# Mutating an antibody Fv against BolA

The target is BolA, a bacterial DNA-binding transcriptional regulator.

Target sequence: MTTTTTRKDSIQSKLLHALAPVHLDVENESRMHSVPVGSETHFKVLVVSEAFRGLSPVERHRRVNEILREEFRAGLHALTIRAMTPDEWERQGGAGFQSPACLGGSKADPGAKSG

Starting heavy and light variable domains: VH: EVQLVESGGGLVQPGGSLRLSCAASGFTFDDSEMHWVRQAPGKGLEWVASIDLYSGKTYYADSVKGRFTISADTSKNTAYLQMNSLRAEDTAVYYCARTSVPEWGQPEIYYWGQGTLVTVSS VL: DIQMTQSPSSLSASVGDRVTITCRASQSISSFLAWYQQKPGKAPKLLIYSASTLQSGVPSRFSGSRSGTDFTLTISSLQPEDFATYYCQQTFSYPYTFGEGTKVEIK

Folding the sequences together gives this model.
Amino acid sequence: MTTTTTRKDSIQSKLLHALAPVHLDVENESRMHSVPVGSETHFKVLVVSEAFRGLSPVERHRRVNEILREEFRAGLHALTIRAMTPDEWERQGGAGFQSPACLGGSKADPGAKSG
Amino acid sequence: EVQLVESGGGLVQPGGSLRLSCAASGFTFDDSEMHWVRQAPGKGLEWVASIDLYSGKTYYADSVKGRFTISADTSKNTAYLQMNSLRAEDTAVYYCARTSVPEWGQPEIYYWGQGTLVTVSS
Amino acid sequence: DIQMTQSPSSLSASVGDRVTITCRASQSISSFLAWYQQKPGKAPKLLIYSASTLQSGVPSRFSGSRSGTDFTLTISSLQPEDFATYYCQQTFSYPYTFGEGTKVEIK
């Protein structure tokens, strides 16, 4: 099939199939980086799935990256990943929006960046 | 601010034992991967051991399997490396390190301690 | 295990030169690749993470790129303070292997 599918659609489809998430948001954030207009290089992913139970934050990142390996081959440059179990999602209010720097605090160090 | 401080290095005879400590601050210890990486004098970096503090799983380089044990005490925010049956080739500066997940990108080691020297010599 | 083949093992260059250091992974590691700078007697310092993203506070003359399993660290205009040994490391899967290192000497 010739695809008219955006990278956003491809990411959504692969994550839905592999993780059966109860909540999934995929956003193209390429415009926030020094790249050409219309680029599909930077994405934010919020994925809520029971498949993450028992996995560490690092293991969840690896799982998502492996599912999307063909997207990285095709030009995906960077992901911001928020990967939670359904009960973790509910404890955070379910909506929303926490930046990756606020999620658990364990993987990003706000003091490590200039500023 | 994230800080990692190693201690416990020193001079030991072959066959001896040492226990290294890595005191951590400035992050949520329970969600971290912690690592020991060593560097023999004049040589490159060699990964030694890791512990995933979330899952409790431990991992070792083949060169240290059965002799070294990585552990952690989350109540003290401290990781440890118990080194037994030490050999001359274990002589190195031992660094403690922590994997982090950045705002953009992949998990990598973003934070290193300053290292502690272990000398195994007869 | 994933081998990281780093080259060259050493190089000498003049201030202002463009310097290129490469690492090749023996299998796909996505963008789980970091570059470190290490000066004598010091711990490694993170320069580039996720193959191409510059760490905060690192001068813009440093850049990283990826083509498949080939990764490149470039210093566009070498400065005297860039005298150091550089390492790549993959963190895709255990064991988290390092390249052999590249010693950069300034003439």

The site spans a helical surface, including V58, E59, H61, R62 and N65, the preceding loop around S56, and strands carrying F43, L79 and T80. Binder residues are always labelled heavy or light, and unlabelled residues belong to the target. Numbering is sequential along each chain and follows no antibody scheme.

None of these binders has been made or assayed; structures and binding outcomes alike are predictions.

## Heavy D52->Q, light T91->D and light F92->D

Heavy D52 hydrogen-bonds to S56 near the like-charged E59. Light T91 grazes R62, to which the backbone of light F92 hydrogen-bonds. This variant is predicted to bind more loosely than the starting design. Its placement is too uncertain to explain why, but adding acids near an arginine evidently guarantees no gain.

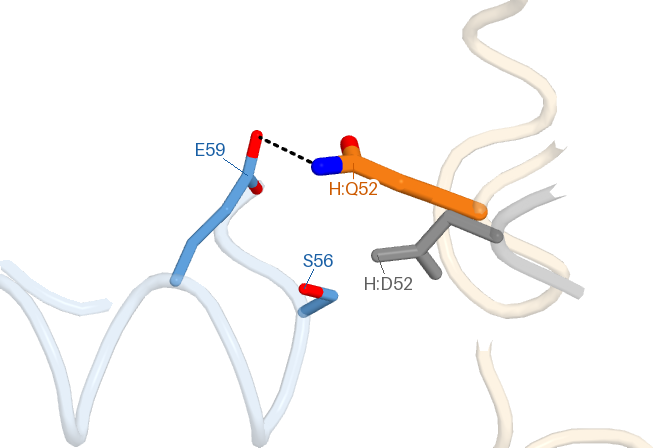
Heavy D52->Q beside S56 and E59, with the old side chain gray, the new one orange and target residues blue. Only one of the repeated predictions is pictured each time, with dashes for its possible hydrogen bonds; a bond that most other predictions lack is treated as absent in the text.

## Heavy D52->L, heavy S100->A and light F32->Y

Heavy D52 again changes, now with heavy S100, which has no stable contact, and light F32, which rests on N65. The predicted grip stays about the same, and the starting design is retained.

Heavy L52 lies against E59, and light Y32 adds a hydrogen bond to N65. The binder shifts, however, and losses including the S56 hydrogen bond and the salt bridge from heavy K57 to E59 may cancel these gains.

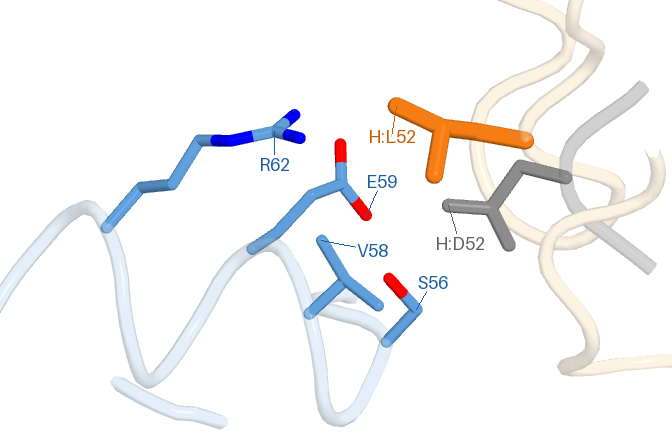
Heavy D52->L among target S56, V58, E59 and R62.

## Heavy Y54->D and light S30->Y

Heavy Y54 covers L55, S56 and P57, while light S30 hydrogen-bonds to N65. In this variant, predicted recognition of BolA is poorer. No reliable structure emerges, though replacing an aromatic ring with a short acid plausibly sacrifices packing.

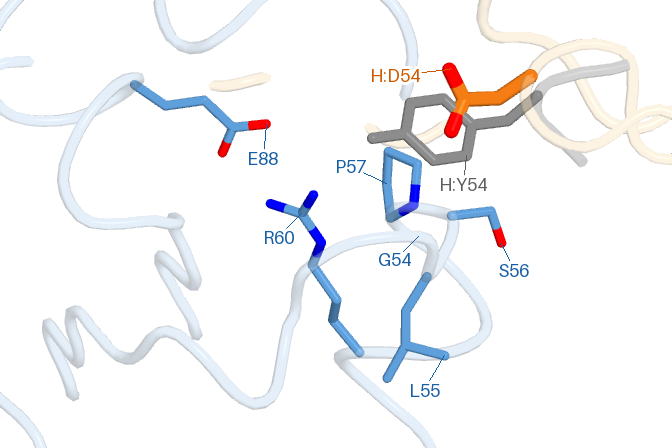
Heavy Y54->D, overlaid on the earlier pose, near target L55, S56 and P57.

## Heavy Y54->L and heavy Y111->N

The same ring over L55, S56 and P57 becomes leucine, while heavy Y111 has no lasting contact to lose. The pair is expected to improve binding and is carried forward.

Heavy L54 still meets L55 and S56. Heavy D31 now reaches P57, heavy D52 presses against E59, and heavy T99 touches V58. A smaller hydrophobic residue may let its neighbours settle closer, although neither mutation is tested alone.

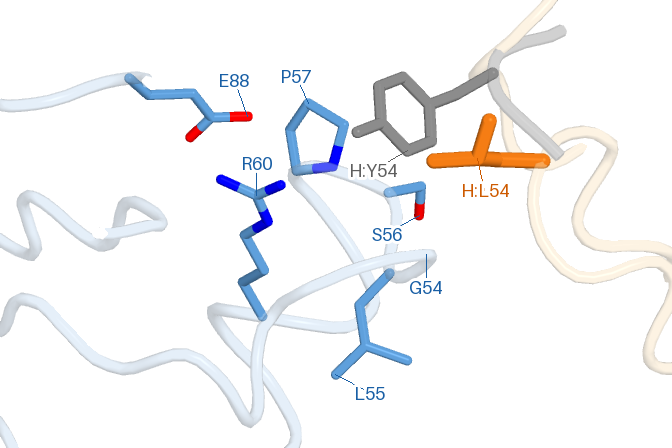
Heavy Y54->L beside target G54, L55, S56 and P57.

## Heavy S55->N and heavy P107->T

Heavy S55 hydrogen-bonds to E59, and heavy P107 sits against V58 and H61. With these mutations, computed binding appears greatly diminished. The complex cannot be placed reliably, but losing proline could cost both nonpolar contact and rigidity in CDR-H3, the third heavy-chain binding loop.

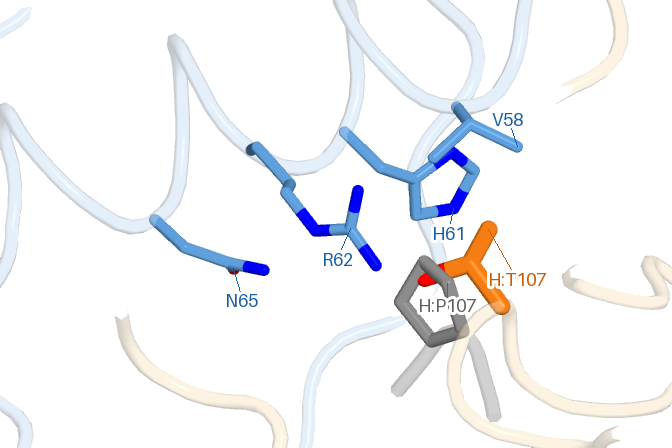
Heavy P107->T, overlaid on the earlier pose, near target V58, H61, R62 and N65.

## Heavy E108->I and light S30->F

Heavy E108 makes no persistent contact, and light S30 now lies against F72. Relative to the best design so far, this variant is predicted to bind better, and both mutations are kept.

Light F30 contacts F72 and R73 as the binder shifts, while heavy Q106 loses its hydrogen bond to N65. A phenyl ring suits both an aromatic neighbour and arginine's long side chain, which may explain the gain. Heavy I108 has no stable contact but could contribute indirectly.

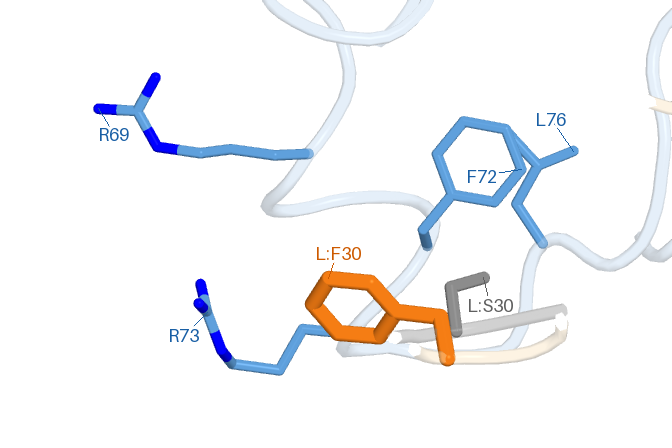
Light S30->F among target R69, F72, R73 and L76.

## Heavy D52->E, heavy Q106->I and light S50->T

Heavy D52 bonds to S56 and touches E59; heavy Q106 and light S50 only brush N65 and H77, respectively. The modelled binder is likely looser than the best design so far.

Heavy E52 loses the hydrogen bond yet remains near the negative E59. Heavy I106 grazes H61, and light T50 has no steady partner. Heavy E103 and heavy W104 gain contacts in a shifted pose, but the salt bridge from heavy E33 to R62 breaks. The lost polar interactions may outweigh the new packing.

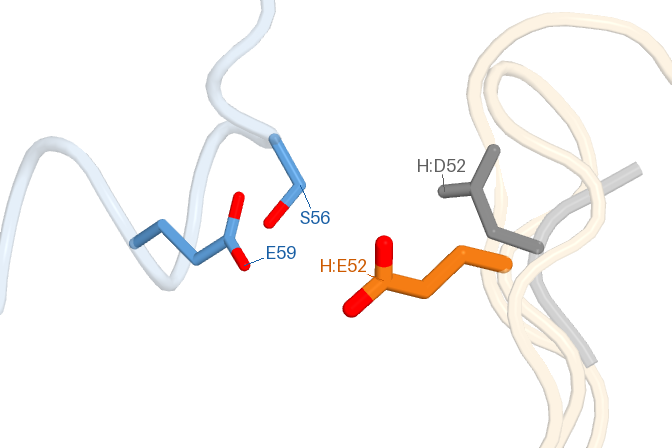
Heavy D52->E near target S56 and E59, with the old binder overlaid on the new pose.

## Heavy L54->Y and heavy S100->E

The binder is altered at heavy L54, which covers G54, L55 and S56, and at heavy S100, which lacks a stable contact. Its predicted grip loosens.

Heavy Y54 adds P57, and heavy E100 finds no partner. The binder moves, gaining contacts through heavy E103 and heavy W104 but separating heavy D52 and heavy S55 from E59, and heavy T99 from V58. Either mutation could drive this rearrangement.

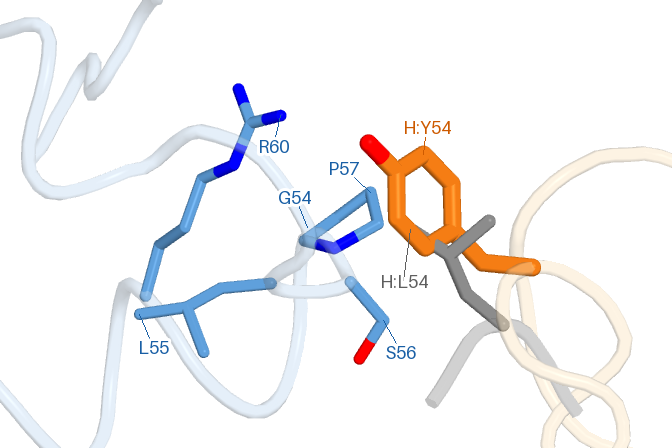
Heavy L54->Y beside target G54, L55, S56 and P57.

## Heavy E33->S and heavy P107->Y

Heavy E33 touches V58 and forms a salt bridge with R62, while heavy P107 rests on V58 and H61. Predicted recognition is far poorer in this variant. Without a dependable structure, the reasons are conjecture: serine cannot replace the charge, and tyrosine may crowd the helix.

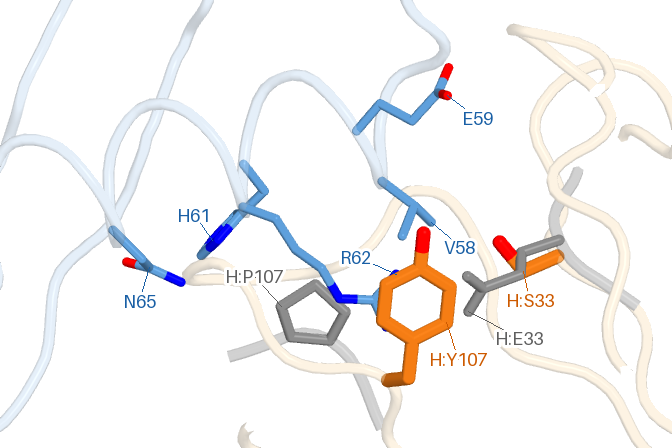
Heavy P107->Y and heavy E33->S, overlaid on the earlier pose, near target V58, H61 and R62.

## Heavy E33->Q and light S31->H

Heavy E33 pairs with R62, and light S31 hydrogen-bonds to the backbone of H77. These mutations are expected to weaken binding greatly.

Heavy Q33 retains contact with V58 but loses the salt bridge, and light H31 meets F72 instead of H77. The shifted binder makes some new contacts, but heavy E103 releases T80 and heavy W104 leaves E29 and H33. Glutamine is close to glutamate in size, which suggests that charge matters here, though the histidine may share the blame.

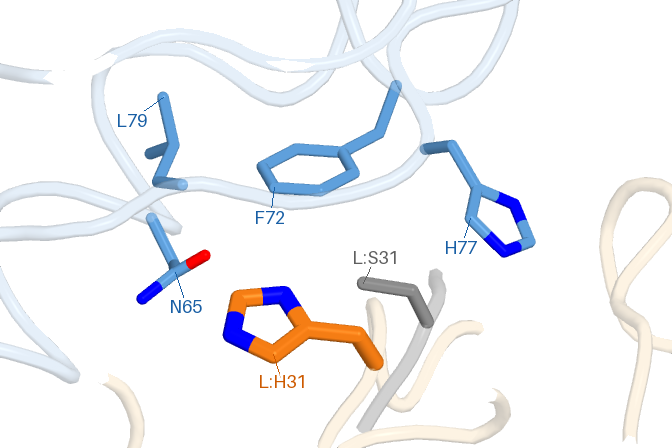
Light S31->H near target F72 and H77, with the old binder overlaid on the new pose.

## Heavy L54->G, heavy G105->K and light S31->L

Heavy L54 covers the loop from G54 to S56, heavy G105 bonds backbone to backbone with L79, and light S31 bonds to H77. In the presence of these mutations, modelled binding appears diminished.

Heavy G54 loses the loop, the backbone of heavy K105 bonds to H61 instead, and light L31 meets F72. The light chain gains helix contacts while heavy E103 and heavy W104 lose contacts, suggesting that CDR-H3 is displaced from its seat on the strands.

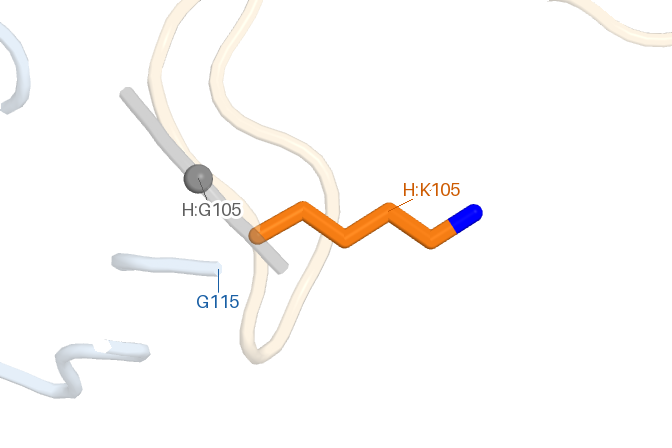
Heavy G105->K with target G115, the old binder overlaid on the new pose.

## Heavy E33->R and light F32->M

Heavy E33 is the charge partner of R62, and light F32 lies against N65 and F72. Relative to the best design so far, the variant is predicted to bind far worse. No trustworthy pose results; repulsion between the arginines is a plausible cause, perhaps compounded by losing the aromatic ring.

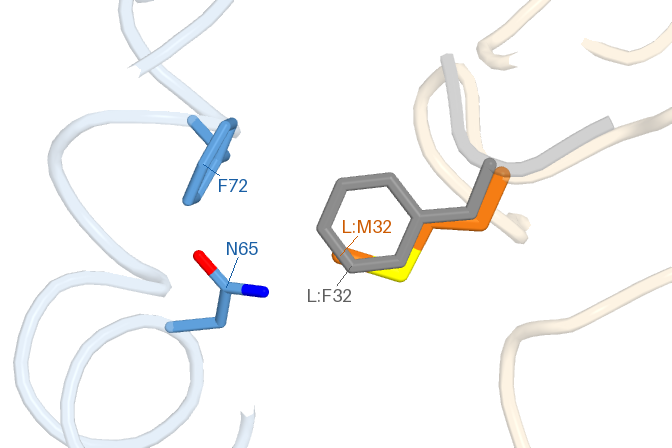
Light F32->M, overlaid on the earlier pose, near target N65 and F72.

## Heavy D31->S, heavy E33->R and heavy S55->G

Heavy D31 touches P57, heavy E33 engages V58 and R62, and heavy S55 bonds to E59. The binder is computed to be far looser than the best design so far. Its contacts are unresolved, but the same charge reversal with different companions strengthens the case for an acid opposite R62.

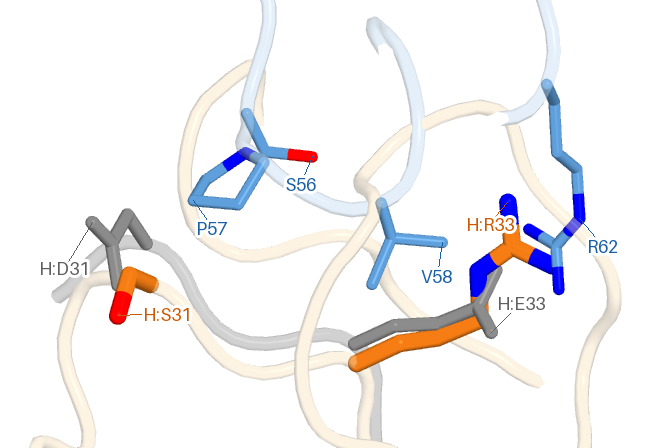
Heavy E33->R and heavy D31->S, overlaid on the earlier pose, near target P57, V58 and R62.

## Heavy K57->Y and heavy E103->L

These mutations alter heavy K57, which forms a salt bridge with E59, and heavy E103, whose backbone bonds to T80. The predicted grip loosens sharply, leaving no reliable pose. Leucine could in principle keep a backbone bond, whereas tyrosine cannot supply lysine's charge, so the salt bridge is the more obvious suspect, though neither mutation is isolated.

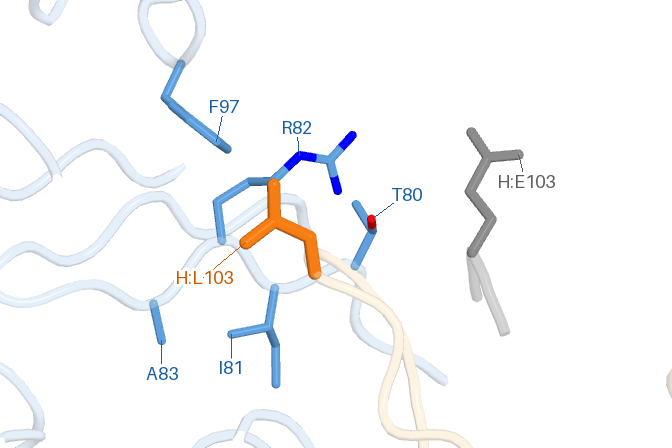
Heavy E103->L, overlaid on the earlier pose, near target T80, I81 and R82.

## Heavy L54->F, heavy V101->L and heavy P107->S

Heavy L54 rests on the S56 loop, while heavy V101 and heavy P107 both contact V58 and H61. In this variant, computed recognition is much poorer. The new contacts are uncertain, but every variant replacing heavy P107 has fared very badly, suggesting a need for proline even though other mutations always accompany its loss.

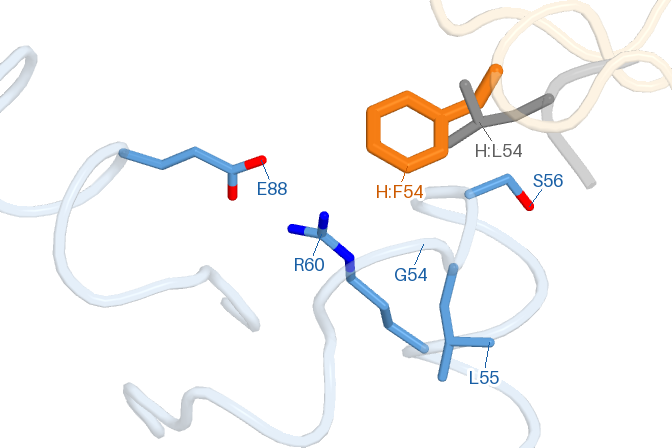
Heavy L54->F beside target G54, L55 and S56.

## Heavy L54->Y, light F92->L and light Y94->N

Heavy L54 covers G54, L55 and S56. Light F92 now has no stable contact, and light Y94 only skims R62. The combination is expected to improve binding and is kept.

Heavy Y54 covers the same residues, and neither light L92 nor light N94 makes a lasting contact, so the contacts do not explain the gain. Tyrosine at heavy 54 fares worse alongside heavy S100->E, which suggests that the accompanying mutations decide the outcome.

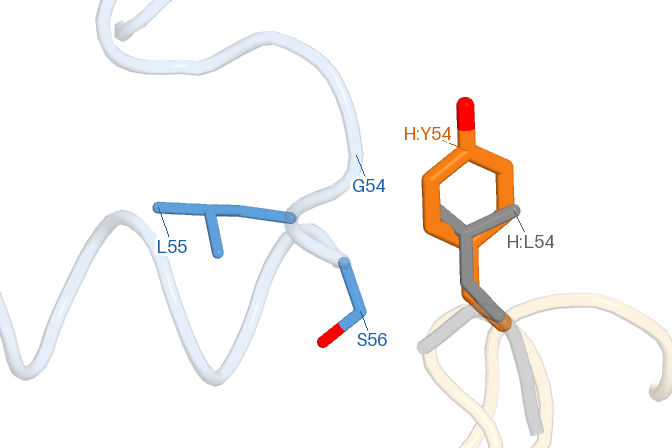
Heavy L54->Y beside target G54, L55 and S56.

## The final design and what BolA favors

This last variant is the overall best and is predicted to bind far better than the start, with a confidently modelled interface. It carries heavy E108->I, heavy Y111->N, light S30->F, light F92->L and light Y94->N; heavy 54 has returned to tyrosine.

Final sequences: VH: EVQLVESGGGLVQPGGSLRLSCAASGFTFDDSEMHWVRQAPGKGLEWVASIDLYSGKTYYADSVKGRFTISADTSKNTAYLQMNSLRAEDTAVYYCARTSVPEWGQPIIYNWGQGTLVTVSS VL: DIQMTQSPSSLSASVGDRVTITCRASQSIFSFLAWYQQKPGKAPKLLIYSASTLQSGVPSRFSGSRSGTDFTLTISSLQPEDFATYYCQQTLSNPYTFGEGTKVEIK

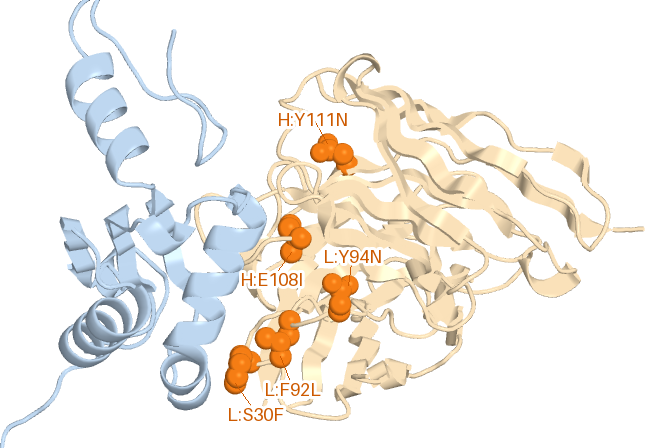
The final complex, with BolA pale blue, the binder pale orange and side chains that differ from the start as orange spheres.

The predictions favor complementary charges around compact nonpolar packing on the helix: an acid at heavy 33 for R62, a base at heavy 57 for E59, and heavy V101 and heavy P107 against V58 and H61. Heavy D52, heavy S55 and light Y96 supply hydrogen bonds to S56, E59 and R62, respectively.

On the strands, the favored designs keep the broad ring of heavy W104, flanked by backbone bonds from heavy E103 and heavy G105. They also have leucine or tyrosine at heavy 54, aromatic rings at light 30 and light 32 around F72, and a small hydrogen-bonding serine at light 31 for H77.

Because the mutations come in groups, these preferences are inferences. The predictions argue most consistently against removing or reversing the charge of heavy E33 and replacing heavy P107, and they caution against gaining new packing at the expense of established polar contacts.